The binder covers a mostly helical face of a polyketide cyclase from Actinomycetota, together with the loops and strand residues beside it. This surface mixes nonpolar side chains with histidines and charged groups.

Target sequence: MSPNDRNAHSASIEVAVPAERAFAFMADGMKQNHWALGSQDRKALGDNLFVGQSSFDGSDLYVKIDSYPDLLLVDYSIGETPESVSPAVEARIRRGSWLGRGDDVSVITLTLWRWPFADQDEWEMHYHLWKTEMHLIKGAIERGL

Starting binder, a two-helix miniprotein of 70 residues: EEEEEELEEEIEELEEMIEDILEALEKMKKIGSVNPKLKKILEELLEEAEEELEEAEEELEEARRRRRRR

Folding the sequences together gives this model.
């Protein structure tokens, strides 16, 4: 997969848990402390809003999580203030039985959206960070965190 | 055999993770901006992944030796 896609990157991971457990993990913003590399020390502010300290410059970074259980879909919006978040990441879960693999397995498709006016070298760095996060997500889910 | 396949998959996943961490560190260097917190996080993840890879490779070798002796 080339890190030069100008719109987004999308890839999938297989996790050894039922889809509902994968969805619950992804929808829980505090679980991001186990896998998200862009911010640290995340705290819940209510209404599915979270604040952490940016790994890049130490400033506040806000994440709003919108989850859709009927679709097994989680949207993550990120911004410098709670009023100005914009789409950044999307997780979509598929049941293993839907894919012919049984219900003790599921698949997470993770999409990273390119932000406006992104520097190309930063976009490419974030591609590799996002790929690393996918491995961390798999490990955390399978360890029951 | 099932144990060996699981270890082989674990090794491949760790190698991919290590490669992506190294690429992220390389891109940080190319950008020329200092990100000491992110760099430290990635270096700690790298060290942990390399230790896990070494352990998984040792376990695979031991599993293969046990199979050959049976």

All structures here are computed, and effects on binding are inferred from those models rather than measured. Each step makes substitutions in the parent, the leading binder at that point.

What does D20A/I41N do, given that binder Asp20 hydrogen-bonds to target His128 and touches Lys131, while binder Ile41 meets target Gln40? Predicted binding is essentially unchanged, and the parent stays. Ala20 gives up the hydrogen bond but rests against target Lys131 and Thr132, and Asn41 only grazes Gln40. Neither original side chain seems essential.

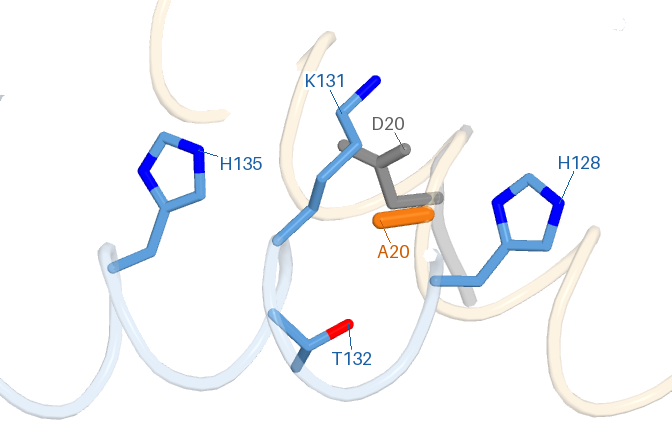
D20A near target His128, Lys131 and Thr132, with the old side chain gray, the new one orange and target residues blue. Throughout, dashed lines are the polar contacts of just the one model drawn; only those that persist from model to model count as bonds in the text.

How does E13D/L38A/L42D fare, when binder Glu13 touches target Lys138, binder Leu38 lies against target Ser55, Phe56 and Leu129, and binder Leu42 also meets Leu129? It is a much poorer predicted binder and is dropped. All three new residues make only faint contact. Shrinking one leucine and giving the other's place to a charge probably strips the nonpolar cover from target Leu129.

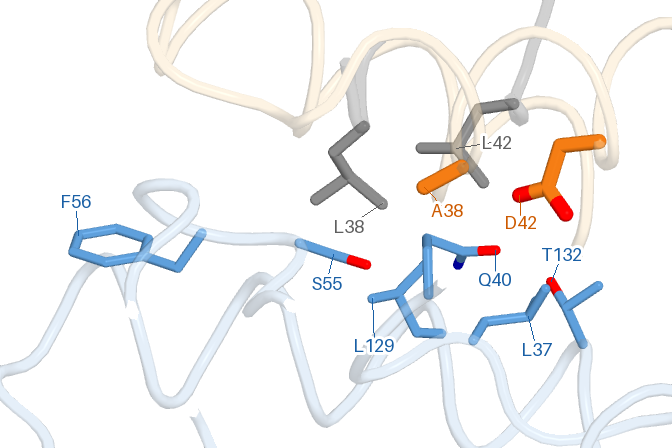
L38A and L42D near target Ser55, Phe56 and Leu129.

What about D20E/I31Y, which alters the binder's link to target His128 and an isoleucine lying against target Asp121, Glu122 and Met125? The modelled interaction is about as strong as before, so the parent remains. Glu20 preserves the His128 hydrogen bond. Tyr31 retains the old contacts, reaches target Asp119 and hydrogen-bonds to Glu122, with no evident net benefit.

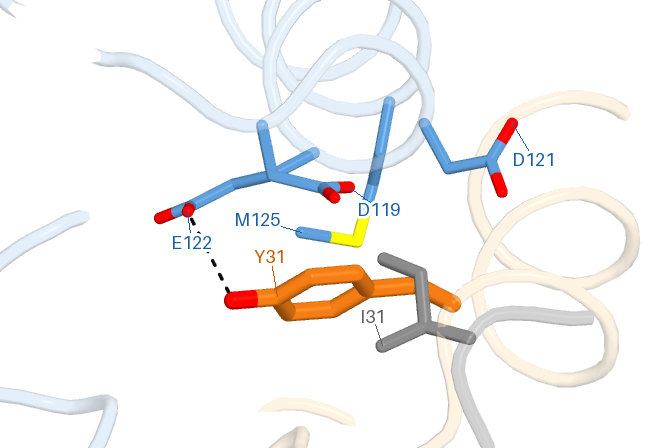
I31Y among target Asp119, Asp121, Glu122 and Met125.

What follows from E16G/D20E/N35F, where binder Glu16 brushes target His135, Asp20 bonds to target His128, and the binder's loop residue Asn35 touches target Phe56? Predicted binding is improved, and all three substitutions enter the parent. Phe35 bridges target Phe56 and Met125, Glu20 holds the hydrogen bond, and Gly16 stays marginal. Binder Glu13 also gains a hydrogen bond to His135. An aromatic ring joining nonpolar side chains is a plausible cause, though it is not tested alone.

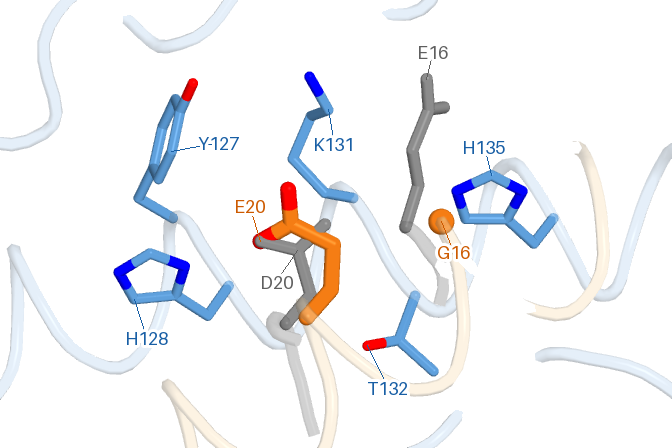
D20E and E16G near target His128, Lys131 and His135.

Where does M17K/E20D/L38Q lead? Binder Met17 spans target Thr132, His135 and Leu136, and Glu20 bonds to target His128. Binder Leu38 has its nonpolar contacts and a backbone hydrogen bond to target Ser55. The result is a large predicted loss, and it is discarded. Lys17 retains only His135 and Gln38 only Phe56. Asp20 forms a salt bridge with target Lys131 and a hydrogen bond to His135, which apparently cannot offset the lost nonpolar contact.

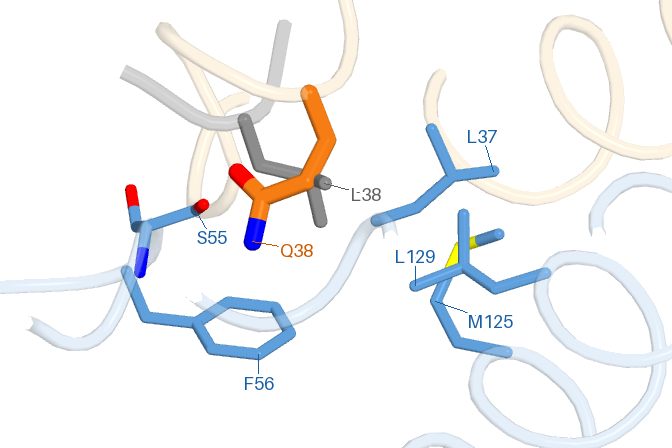
L38Q near target Ser55, Phe56 and Leu129.

What happens with A24E/L42A, when binder Ala24 sits just short of target Met125, His128 and Leu129, and binder Leu42 touches Leu129? Predicted binding is sharply reduced, leaving the parent in place. The complex cannot be modelled reliably, so the new contacts are unknown. A carboxylate pushed toward nonpolar side chains and the removal of a leucine could each contribute.

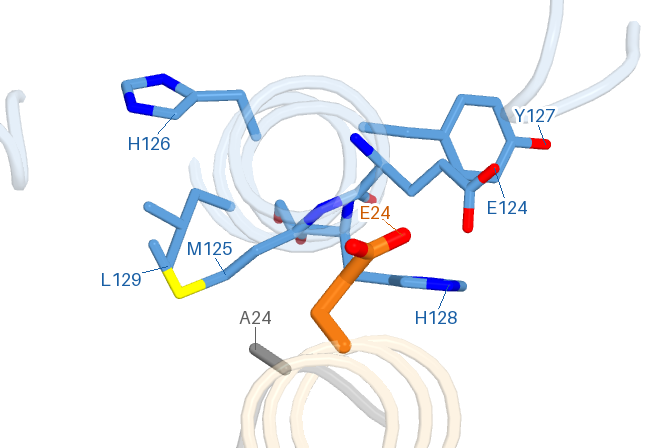
A24E near target Met125, His128 and Leu129, with the variant overlaid on the parent's pose.

What comes of E13D/K27Q, given that binder Glu13 engages target His135 and Lys138, and binder Lys27 forms a salt bridge with target Glu124? There is no appreciable predicted change, and the parent stands. Asp13 still touches Lys138 and bonds to His135 through its backbone. Gln27 loses the salt bridge but stays against target Glu124 and Met125, suggesting that the charge pair is dispensable.

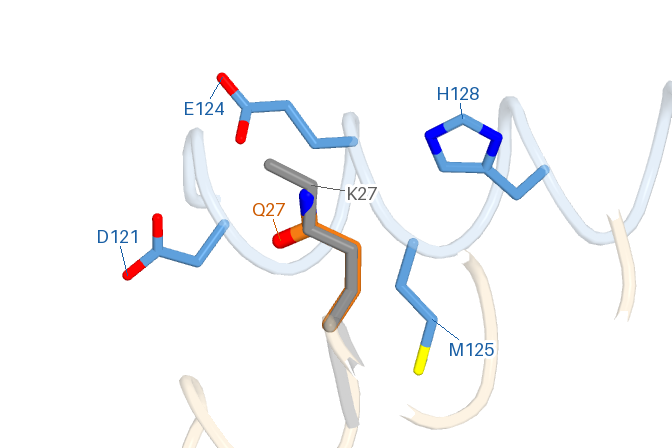
K27Q near target Glu124, Met125 and His128.

How does the model respond to E13Q/L42G/L45F, which replaces the same binder glutamate and the leucines meeting target Leu129 and Leu136, respectively? The modelled interaction gets much weaker, and the variant is set aside. Gln13 hydrogen-bonds to target His135, and Phe45 touches target Leu37 and Leu136, but Gly42 makes no lasting contact. Glycine removes the side chain and tends to destabilize helices, making it the likeliest cause.

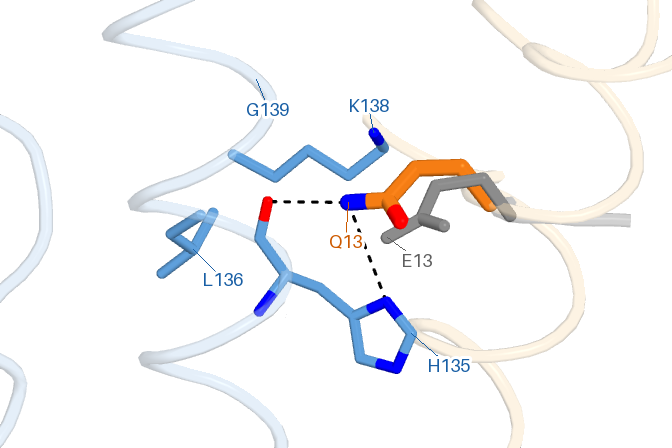
E13Q near target His135 and Lys138.

What of M17E/L42V/E52P, with binder Met17 on target Thr132, His135 and Leu136, Leu42 on target Leu129, and Glu52 making no persistent contact? The combination is predicted to diminish binding greatly and is not kept. Glu17 touches only His135, and the shorter Val42 scarcely reaches Leu129. Pro52 remains out of contact but may distort the binder's second helix.

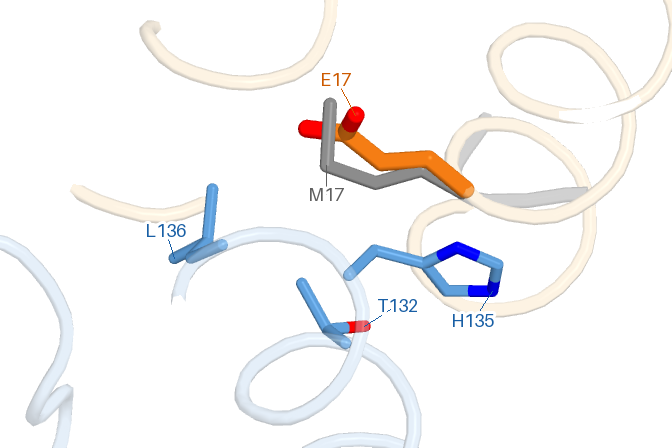
M17E near target Thr132, His135 and Leu136.

What is the effect of I21L/I31D/L42M, where binder Ile21 touches target Thr132, Ile31 lies along target Asp121, Glu122 and Met125, and Leu42 meets target Leu129? Predicted binding is reduced, so the parent continues. Leu21 and Met42 preserve their contacts. Asp31 leaves Glu122 and Met125 and sits close to the negatively charged Asp121, so repulsion and lost packing may explain the decline.

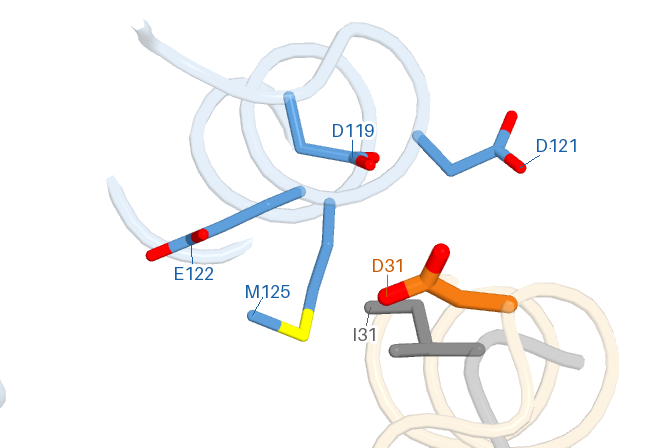
I31D near target Asp121, Glu122 and Met125.

And M17K/E20L/E52L, replacing the binder methionine that spans target Thr132, His135 and Leu136, the glutamate bonded to target His128, and the unengaged Glu52? This is a far poorer predicted binder and goes no further. Lys17 again holds only His135. Leu20 touches target Lys131 without a hydrogen bond, and Leu52 finds no partner. Since alanine is tolerated at binder position 20, suspicion falls mainly on the charge at 17.

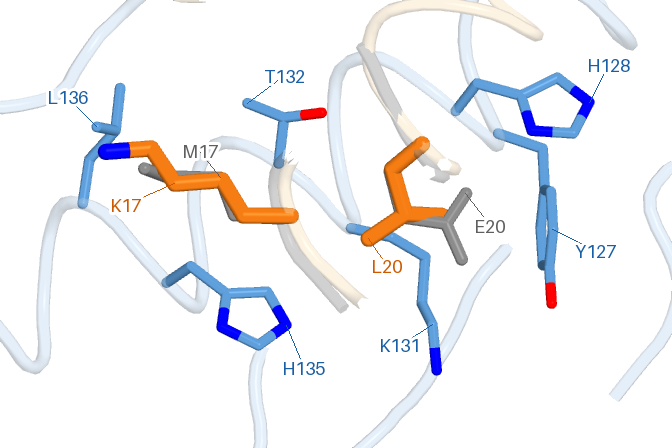
E20L and M17K near target His128, Lys131, His135 and Leu136.

What does M17H/E20T bring, changing the same binder contacts with target Thr132, His135, Leu136 and His128? It brings a predicted loss and is not adopted. Binder His17 keeps His135 and Leu136 but not Thr132, while binder Thr20 leaves His128 and hydrogen-bonds to Thr132. Retaining Leu136 may be why the decline is milder than with lysine or glutamate at 17.

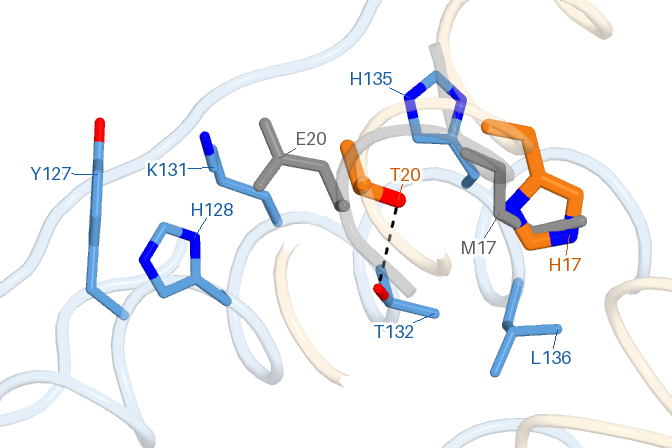
E20T and M17H near target Thr132, His135 and Leu136.

How does E13N/I31M compare, when binder Glu13 bonds to target His135 beside Lys138, and Ile31 touches target Asp121, Glu122 and Met125? The pair is predicted to boost binding and becomes the parent. Asn13 forms hydrogen bonds with His135 involving both side chain and backbone. Met31 keeps the isoleucine's partners, and binder Lys27 adds a salt bridge to Asp121. The compact amide and the flexible methionine may both fit better, but their shares cannot be separated.

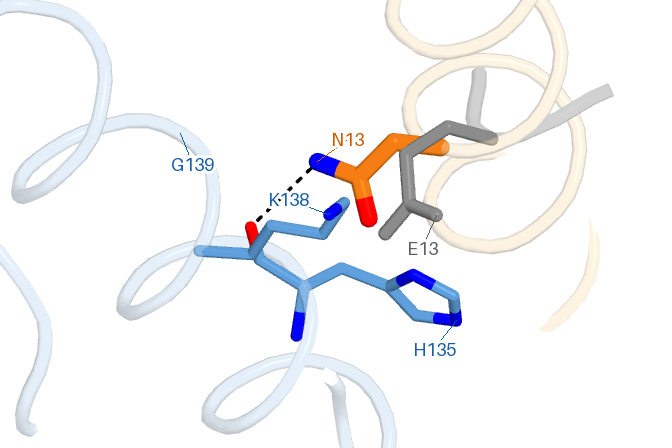
E13N beside target His135 and Lys138.

What results from M17L/I41V, with binder Met17 covering target Thr132, His135 and Leu136, and Ile41 touching target Gln40? Predicted binding holds level, and the parent is retained. Both new residues keep those partners. Position 17 therefore appears to need a sizeable nonpolar side chain rather than methionine specifically.

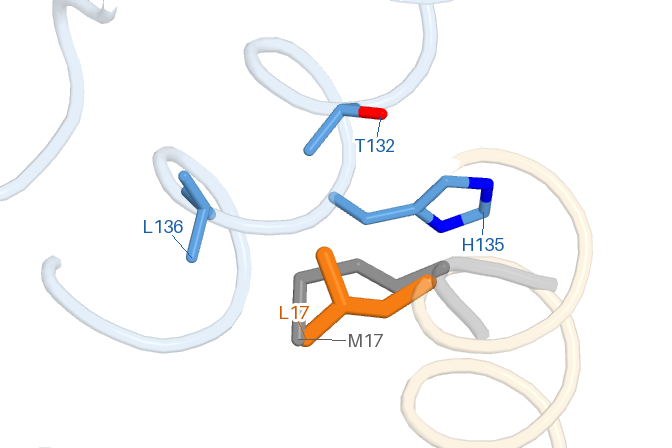
M17L against target Thr132, His135 and Leu136.

How does E23I/L38F turn out, given that binder Glu23 touches target His128 and Leu38 nestles among target Ser55, Phe56, Met125 and Leu129? The modelled interaction gets weaker, and neither substitution is carried forward. Ile23 still meets His128. Phe38 gains target Leu37 but loses Met125, and binder Lys27 loses its salt bridges. The ring may fit this space less well than leucine.

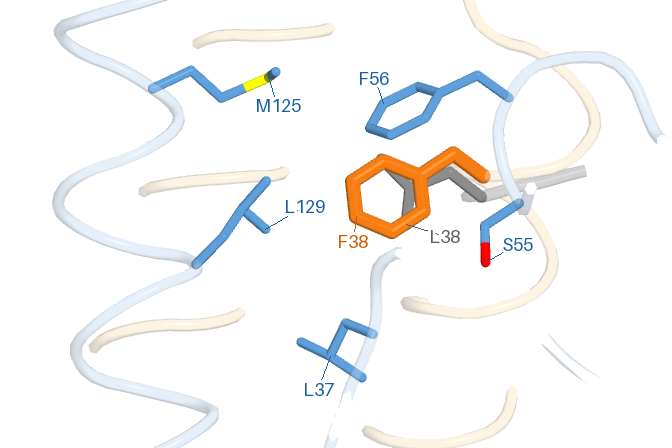
L38F among target Leu37, Phe56, Met125 and Leu129.

What does E23I/A24V do, where binder Glu23 touches target His128 and Ala24 only skims His128 and Leu129? Predicted binding is about the same, so the parent stays. Ile23 keeps its contact, and Val24 fills in against target Met125, His128 and Leu129. Binder Lys27 loses its salt bridges here too, which points toward Phe38 as the likelier cause of the previous step's decline.

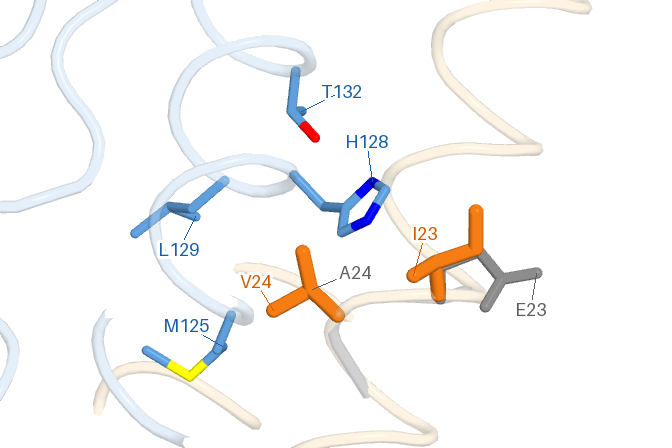
A24V and E23I near target Met125, His128 and Leu129.

The best design overall carries E13N/E16G/D20E/I31M/N35F. It is a far better predicted binder than the start, and its interface is modelled with confidence.

Final sequence: EEEEEELEEEIENLEGMIEEILEALEKMKKMGSVFPKLKKILEELLEEAEEELEEAEEELEEARRRRRRR

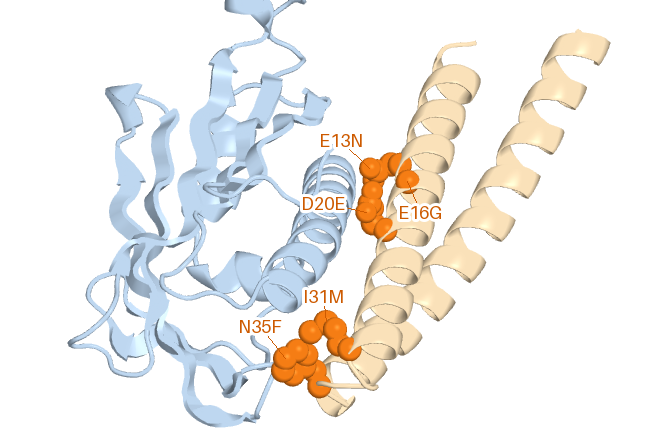
The final complex, with the target pale blue, the binder pale orange and side chains that differ from the start as orange spheres.

So what does this target want from a binder? The predictions favor nonpolar cover over target Phe56, Met125, Leu129 and Leu136. That means methionine or leucine at binder position 17 and leucines at 38 and 42, supported by Ile21, Met28 and Leu45. Phe35 and Met31 beside target Met125, and Asn13 bonding to target His135, accompany the predicted gains, although none is tested alone. Binder positions 20, 27 and 41 appear more forgiving, and position 24 accepts alanine or valine.

The predictions disfavor charged or polar residues at binder position 17, smaller or polar replacements at 38 and 42, and probably an aromatic ring at 38. Acidic side chains at 24, near target Leu129, and at 31, near target Asp121, also look best avoided. In these models, extra hydrogen bonds and salt bridges do not make up for lost nonpolar contact.